Researcher: The target is a heavy-metal-associated domain-containing protein from Natrinema: MDEYTIEVPAMTCEGCEIVITGAVSVLSGVGKVDADAANGRVTIYGDPSAEPRVREAIEKAGYDVLE

The starting antibody Fv, numbered sequentially along its heavy (H:) and light (L:) chains, is: VH: EVQLVESGGGLVQPGGSLRLSCAASGFTFSDYRMNWVRQAPGKGLEWVGEIKKTANGDTTHYAESVKGRFTISRDDSKNSLYLQMNSLKTEDTAVYYCARADYPYYDGDNRRAEDAPWGQGTTVTVSS VL: DIVMTQTPLSLSVTPGQPASISCKSSQSLYVGLGLNMLNWVLQKPGQSPQRLIYEVSKRDSGVPDRFSGSGSGTDFTLKISRVEAEDVGVYYCMQISNGRTFGQGTKLEIK

Modelled complex:
Amino acid sequence: MDEYTIEVPAMTCEGCEIVITGAVSVLSGVGKVDADAANGRVTIYGDPSAEPRVREAIEKAGYDVLE
Amino acid sequence: EVQLVESGGGLVQPGGSLRLSCAASGFTFSDYRMNWVRQAPGKGLEWVGEIKKTANGDTTHYAESVKGRFTISRDDSKNSLYLQMNSLKTEDTAVYYCARADYPYYDGDNRRAEDAPWGQGTTVTVSS
Amino acid sequence: DIVMTQTPLSLSVTPGQPASISCKSSQSLYVGLGLNMLNWVLQKPGQSPQRLIYEVSKRDSGVPDRFSGSGSGTDFTLKISRVEAEDVGVYYCMQISNGRTFGQGTKLEIK
Repeated sequence: MDEYTIEVPAMTCEGCEIVITGAVSVLSGVGKVDADAANGRVTIYGDPSAEPRVREAIEKAGYDVLE
Repeated sequence: EVQLVESGGGLVQPGGSLRLSCAASGFTFSDYRMNWVRQAPGKGLEWVGEIKKTANGDTTHYAESVKGRFTISRDDSKNSLYLQMNSLKTEDTAVYYCARADYPYYDGDNRRAEDAPWGQGTTVTVSS
Repeated sequence: DIVMTQTPLSLSVTPGQPASISCKSSQSLYVGLGLNMLNWVLQKPGQSPQRLIYEVSKRDSGVPDRFSGSGSGTDFTLKISRVEAEDVGVYYCMQISNGRTFGQGTKLEIK
């Protein structure tokens, strides 16, 4: 199972982690999600082909992603 | 029943060091980020910092007033939270509380944030 | 840091009368899914702080229904419909959107 990270600087609290985890964990090709507000990073464990959809889901939830 | 018990407070001179402890029970300690909050005599509440366990070790976030001087750590096997305070100033005189985060760390279930008790506090006095 | 501003800083209320406390944040506390990261905390005389309301409007267990919270984004209000003697203490709004920042506190006294 591959992993990749997405920088989400506006994710700053446990509520943000809950929102982003909920938005991303339901997508096909996504296994585990580790949203870390302390570092503004989301680590995705799953198929890397899902990354564009993961980025879109995070942005639709109201959080800018870098790169 | 969720319980948090702070200890380790005392009288210390400016520039000194002190280590506070918080013993936790009644919940799965490793599932929650933990916080320190303080209250100077006759003043309001001030957040000190937080710690969350991650896959790559613990991550911490501090108030600007304590950055570089205070270090939060945790030992999940002992259900314990710690605050190492160095280079203490008279402005650090306060009652120090530990507090659990409102929500658990992990995914899956919709968790209600119902029990968020504070400890009784431990008093730190920094004076000549 | 997110700055939390409470008004008023002091209230003196006749028993049975309403009270209202305003809390404004320097940044939006909205985090998605209708969730605003704003709590109300009460510190009764000689006691540790206790959470009163979480997620703007949800009362903790044992909190009487005369307490209600409302608001979103940057503007929040705590209301007590009928103040009782046991309500005395200092009320803090607290954001948990980025760290934890408290308002200055509002001291409630019985007139």

All structures and binding effects here are predictions, not experimental findings.

L:Val31 rests on target Gly15 and Val19 and makes a backbone hydrogen bond with target Tyr63; L:Gly32 grazes Val19. What would you anticipate from L:p.Val31Met + L:p.Gly32Met?

Modeller: A large predicted decline. No reliable pose emerges, but two long side chains may crowd this loop.

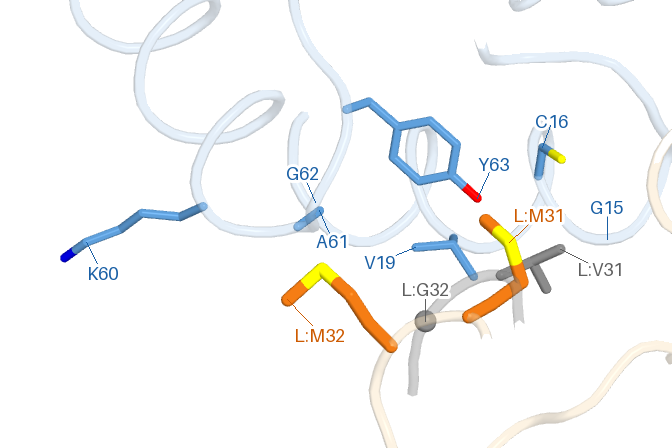
L:p.Val31Met + L:p.Gly32Met overlaid on the parent's pose, with old side chains gray, new ones orange, and target residues, including Gly15, Val19 and Tyr63, blue. In every panel, a dashed line is a polar contact in that particular model; the text counts only contacts that most of the models share.

Researcher: H:Thr59 has no lasting target contact. With H:p.Thr59Gln + L:p.Gly32Tyr, again replacing the glycine beside target Val19, is the complex more or less stable?

Modeller: Far less stable in the model, with uncertain geometry. Both mutants enlarge L:Gly32, suggesting little room there, though neither isolates it.

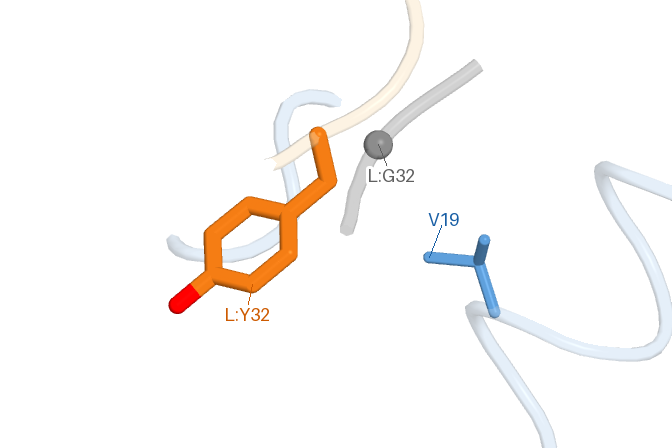
L:p.Gly32Tyr overlaid on the parent's pose beside target Val19.

Researcher: H:Tyr103 lies against target Ile18, while H:Ala101 makes no steady contact. How does H:p.Ala101Ser + H:p.Tyr103Arg affect the bound state?

Modeller: It is predicted to be destabilised. The new contacts are unresolved, but charged arginine probably suits that hydrophobic isoleucine poorly.

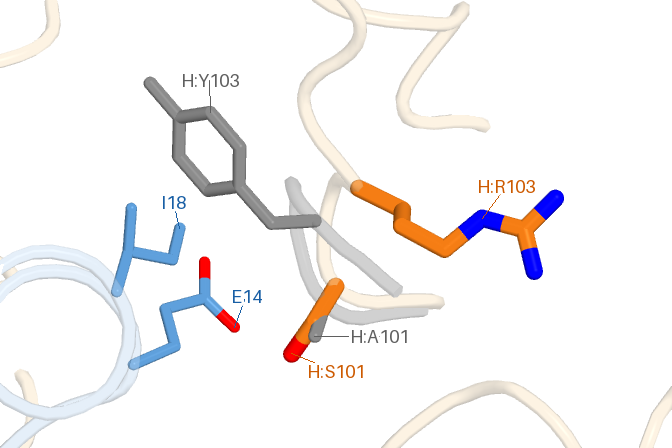
H:p.Ala101Ser + H:p.Tyr103Arg overlaid on the parent's pose near target Glu14 and Ile18.

Researcher: H:p.Tyr103Phe + L:p.Val31Leu more gently alters the residues on target Ile18, Gly15 and Val19. Does it bind better or worse than the parent?

Modeller: Worse; predicted binding drops. Without a dependable pose, either the missing hydroxyl or the larger leucine could be responsible.

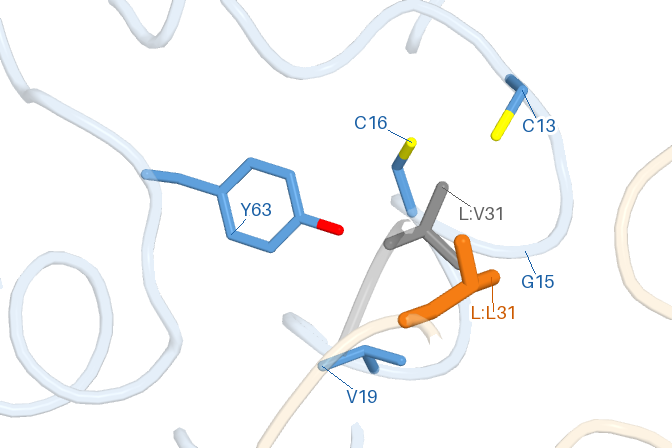
L:p.Val31Leu with target Gly15, Val19 and Tyr63.

Researcher: Does H:p.Ala101Gly + H:p.Tyr103Arg, which takes the ring off target Ile18, tighten or loosen the complex?

Modeller: It greatly loosens the modelled complex, leaving no trustworthy pose. Alongside the same arginine, glycine fares worse than serine, perhaps by making the loop too flexible.

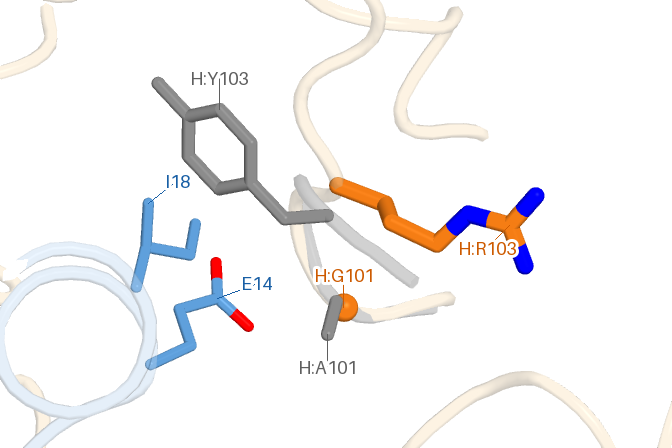
H:p.Ala101Gly + H:p.Tyr103Arg overlaid on the parent's pose near target Glu14 and Ile18.

Researcher: H:Arg33 forms salt bridges with target Glu14 and Glu17, and L:Met37 brushes target Gly15. Could H:p.Arg33Lys + L:p.Met37His cost some grip?

Modeller: Yes, the predicted grip loosens sharply, and the placement is unclear. Lysine keeps the charge but may not span both glutamates as arginine does; the histidine could also contribute.

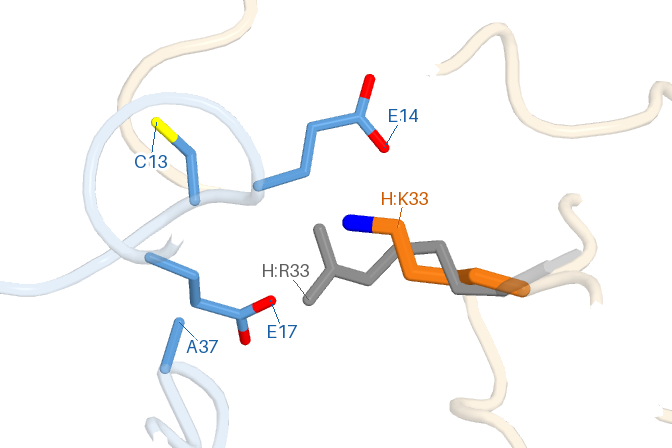
H:p.Arg33Lys overlaid on the parent's pose near target Glu14 and Glu17.

Researcher: What would you expect from H:p.Thr59Ser + L:p.Val31Leu, changing a non-contacting threonine and the valine on target Gly15 and Val19?

Modeller: Essentially no predicted change, so the parent stays. L:Leu31 meets target Cys13, Gly15 and Cys16 and keeps the Tyr63 bond, while H:Arg33 loses its bridge to target Glu14. Leucine seems tolerable, casting suspicion on the earlier H:p.Tyr103Phe.

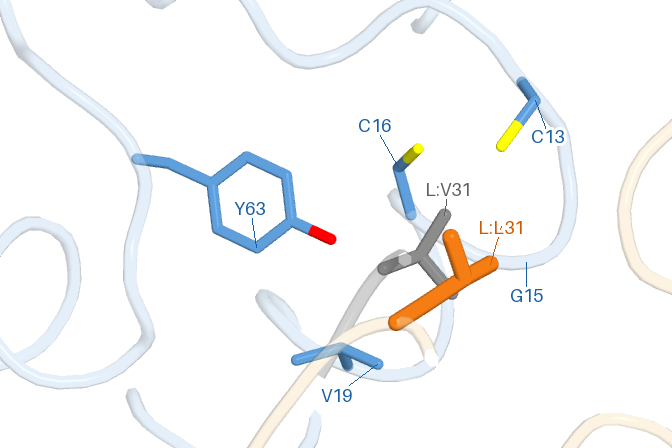
L:p.Val31Leu with target Cys13, Gly15, Cys16 and Tyr63.

Researcher: Neither H:Asn56 nor H:Ala101 steadily touches the target. Is the complex more or less stable with H:p.Asn56His + H:p.Ala101Ser?

Modeller: Far more stable, by prediction, and this becomes the parent. H:His56 lies against target Asp34 and Asp36, hydrogen bonding to Asp34, while H:Ser101 just reaches target Glu14. Histidine's polar ring plausibly suits the acidic strand, although neither mutation appears alone.

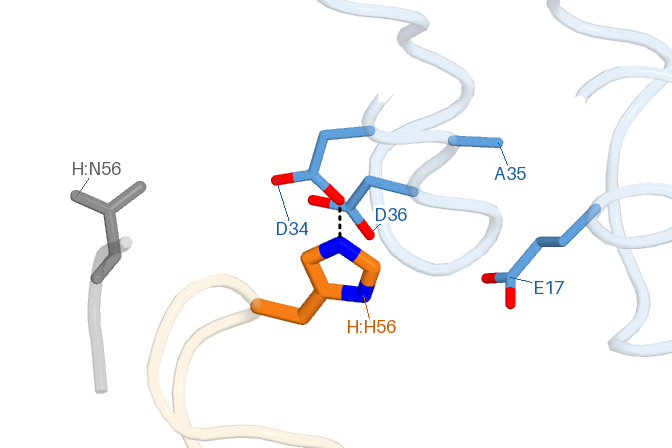
H:p.Asn56His near target Asp34 and Asp36, with the previous parent overlaid on the new pose.

Researcher: L:Ser97 hydrogen bonds with target Glu14 and Gly15, backbone to backbone. What does L:p.Ser97Asp do to the bound state?

Modeller: Its computed stability is about the same, so serine stays. Aspartate still bonds to both and touches target Cys13, while H:Tyr106 loses target Thr21 and L:Met37 loses target Ile18. Backbone bonding may explain the tolerance.

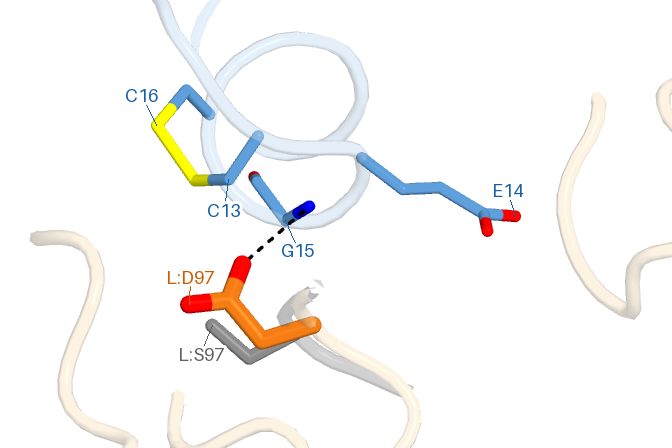
L:p.Ser97Asp with target Cys13, Glu14 and Gly15.

Researcher: H:Tyr103 still rests on target Ile18. Would H:p.Tyr103Leu bind better or worse?

Modeller: Far worse, in the prediction. Leucine contacts target Glu14 and Ile18, but H:Lys53 loses its salt bridge to target Asp34, and L:Leu35 leaves target Val19. Tyrosine may therefore help position the wider interface.

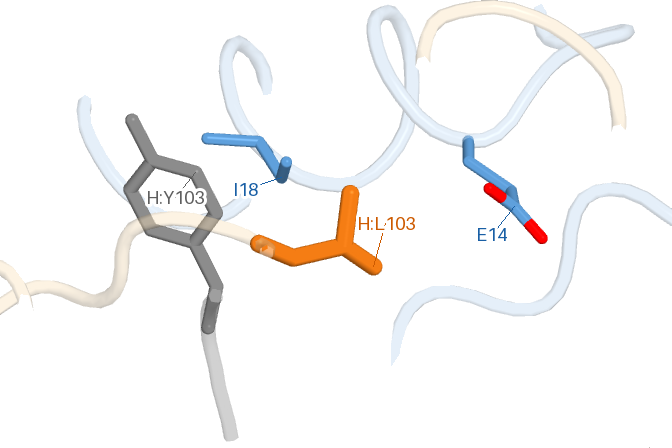
H:p.Tyr103Leu with target Glu14 and Ile18.

Researcher: H:Ser101 skims target Glu14, and H:Tyr105 leans on target Lys32. Does H:p.Ser101Gly + H:p.Tyr105Arg tighten or loosen the complex?

Modeller: It loosens the modelled complex. Neither new residue holds a contact, and L:Asn98 loses target Cys13. Repulsion between arginine and the lysine, or added loop flexibility, could explain it.

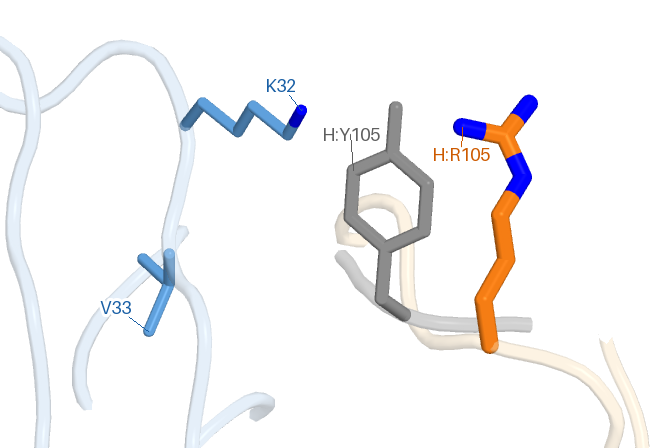
H:p.Tyr105Arg with target Lys32 and Val33.

Researcher: H:Asp102 has no persistent target contact. Could H:p.Asp102Glu weaken the grip?

Modeller: No, the predicted grip tightens, and this mutant becomes the parent. Glutamate makes no steady contact either, although H:Tyr105 now reaches target Val33. The contacts leave the gain largely unexplained; the loop may settle differently.

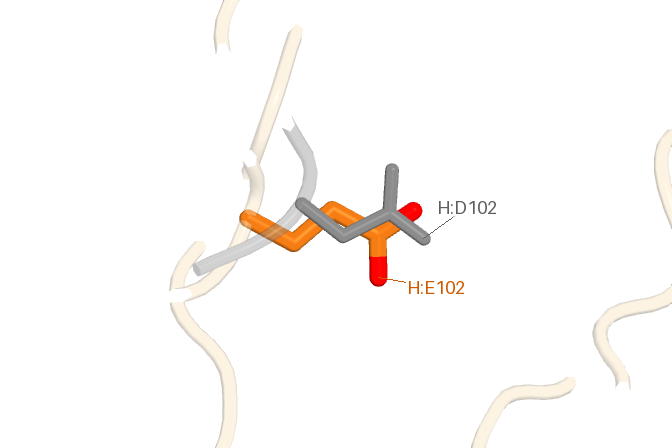
H:p.Asp102Glu, with no target residue close enough to show.

Researcher: L:Met37 sits on target Ile18, and L:Arg100 forms a salt bridge with target Glu14. What do you anticipate from L:p.Met37Ile + L:p.Arg100Lys?

Modeller: A decline in predicted binding. Isoleucine keeps the Ile18 contact, but lysine drops the bridge. L:Ser97 also loses its bond to target Gly15, and L:Asn98 its contact with target Cys13. Lysine's shorter reach is a plausible cause, though not isolated.

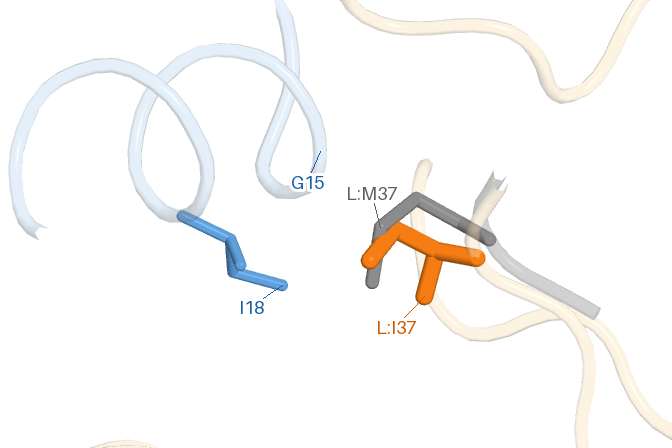
L:p.Met37Ile with target Gly15 and Ile18.

Researcher: In this parent, H:Lys52 lies against target Ala38, which H:Thr59 only brushes. Is H:p.Lys52Thr + H:p.Thr59Phe better or worse?

Modeller: Better; predicted binding improves, and both mutations carry forward. H:Phe59 covers Ala38 while H:Thr52 grazes it, so the smaller residue may make room for a hydrophobic ring. H:Asp31 gains a salt bridge to target Lys32, H:His56 a backbone hydrogen bond with target Asn39, and H:Pro104 contact with target Ile18. H:Tyr105 leaves target Lys32, Val33 and Asp34.

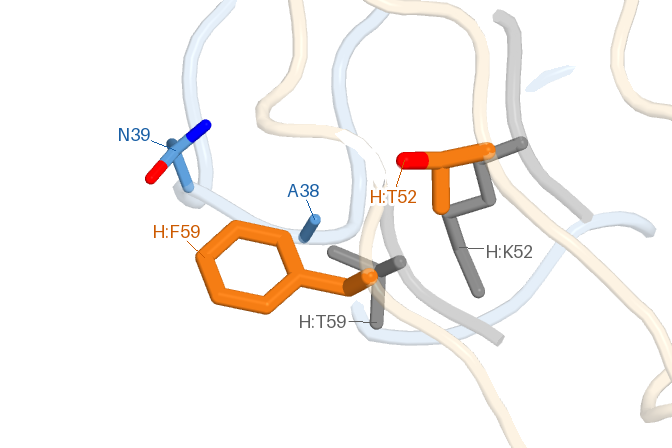
H:p.Lys52Thr + H:p.Thr59Phe with target Ala38 and Asn39.

Researcher: H:Tyr103 now only skims target Glu17 and Ile18; L:Ser97 bonds to the backbone of target Glu14 and Gly15. How does H:p.Tyr103Val + L:p.Ser97Thr affect the bound state?

Modeller: The model has it destabilised. Threonine keeps those bonds, but valine holds no contact, and H:Pro104 loses target Gly22. That fits a loop-supporting role for tyrosine, without clearing threonine.

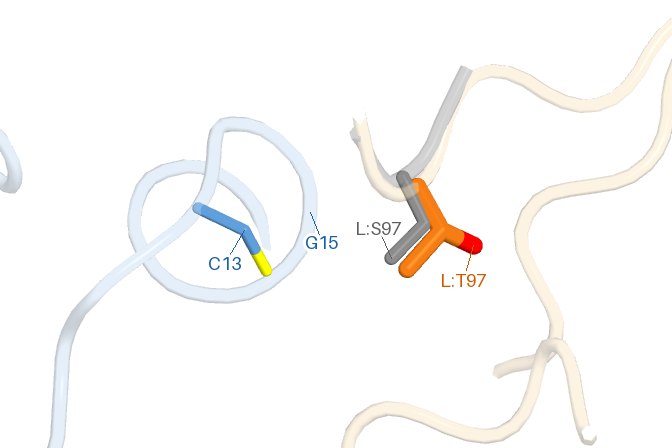
L:p.Ser97Thr with target Cys13 and Gly15.

Researcher: H:Phe59 covers target Ala38, and H:Pro104 nestles against target Ile18, Thr21 and Gly22. Would H:p.Phe59Ser + H:p.Pro104Leu bind better or worse?

Modeller: Worse; computed binding drops. Serine scarcely reaches Ala38, leucine retains only Ile18, and H:Tyr106 loses its hydrogen bond to the target Gly22 backbone. Losing either the aromatic surface or proline's rigidity could be responsible.

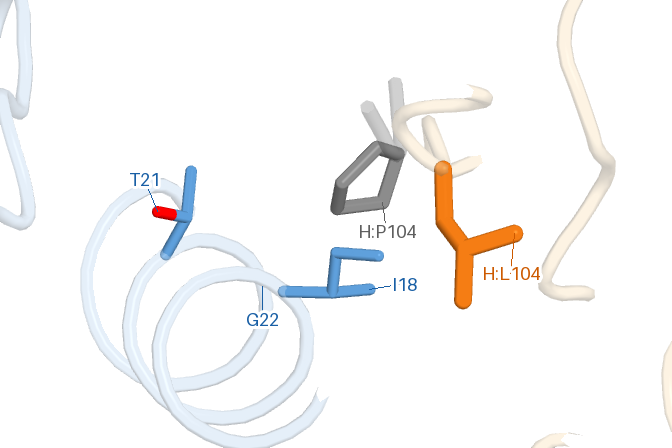
H:p.Pro104Leu with target Ile18, Thr21 and Gly22.

Researcher: Which design is best overall?

Modeller: The one carrying H:p.Lys52Thr + H:p.Asn56His + H:p.Thr59Phe + H:p.Ala101Ser + H:p.Asp102Glu. It has a confidently modelled interface and is predicted to bind far better than the start: VH: EVQLVESGGGLVQPGGSLRLSCAASGFTFSDYRMNWVRQAPGKGLEWVGEITKTAHGDFTHYAESVKGRFTISRDDSKNSLYLQMNSLKTEDTAVYYCARSEYPYYDGDNRRAEDAPWGQGTTVTVSS VL: DIVMTQTPLSLSVTPGQPASISCKSSQSLYVGLGLNMLNWVLQKPGQSPQRLIYEVSKRDSGVPDRFSGSGSGTDFTLKISRVEAEDVGVYYCMQISNGRTFGQGTKLEIK

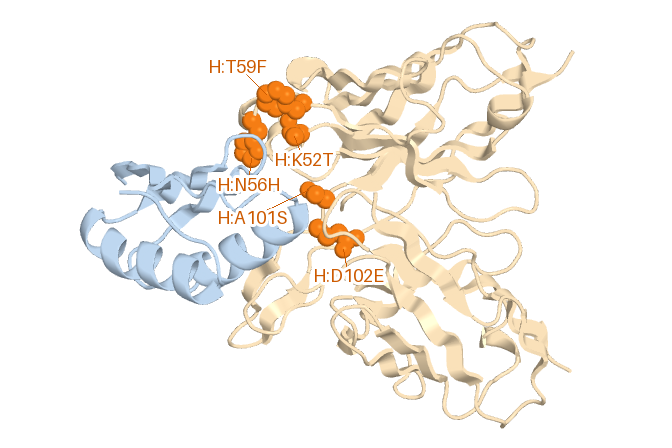
The whole final complex, with the target pale blue, the binder pale orange, and side chains that differ from the start as orange spheres.

Researcher: What does this target want from a binder?

Modeller: The predictions favor positive or hydrogen-bonding partners for its acidic residues: L:Arg100 for target Glu14, H:Arg33 for Glu17, H:Lys53 for Asp34, and H:His56 for Asp34 and Asp36.

They also favor hydrophobic cover along the target helix, with L:Val31, L:Leu33 and L:Leu35 on Val19, L:Met37 and H:Pro104 on Ile18, and H:Tyr106 on Gly22. L:Ser97 holds the helix's start through its backbone, and aromatic H:Phe59 covers target Ala38. H:Glu102 and H:Tyr103 are preferred despite little direct contact, perhaps for loop shape.

They disfavor replacing H:Tyr103. On the evidence of paired mutations only, they also discourage bulk at L:Gly32, glycine at H:Ser101, lysine in place of either bridging arginine, and giving up H:Phe59 and H:Pro104.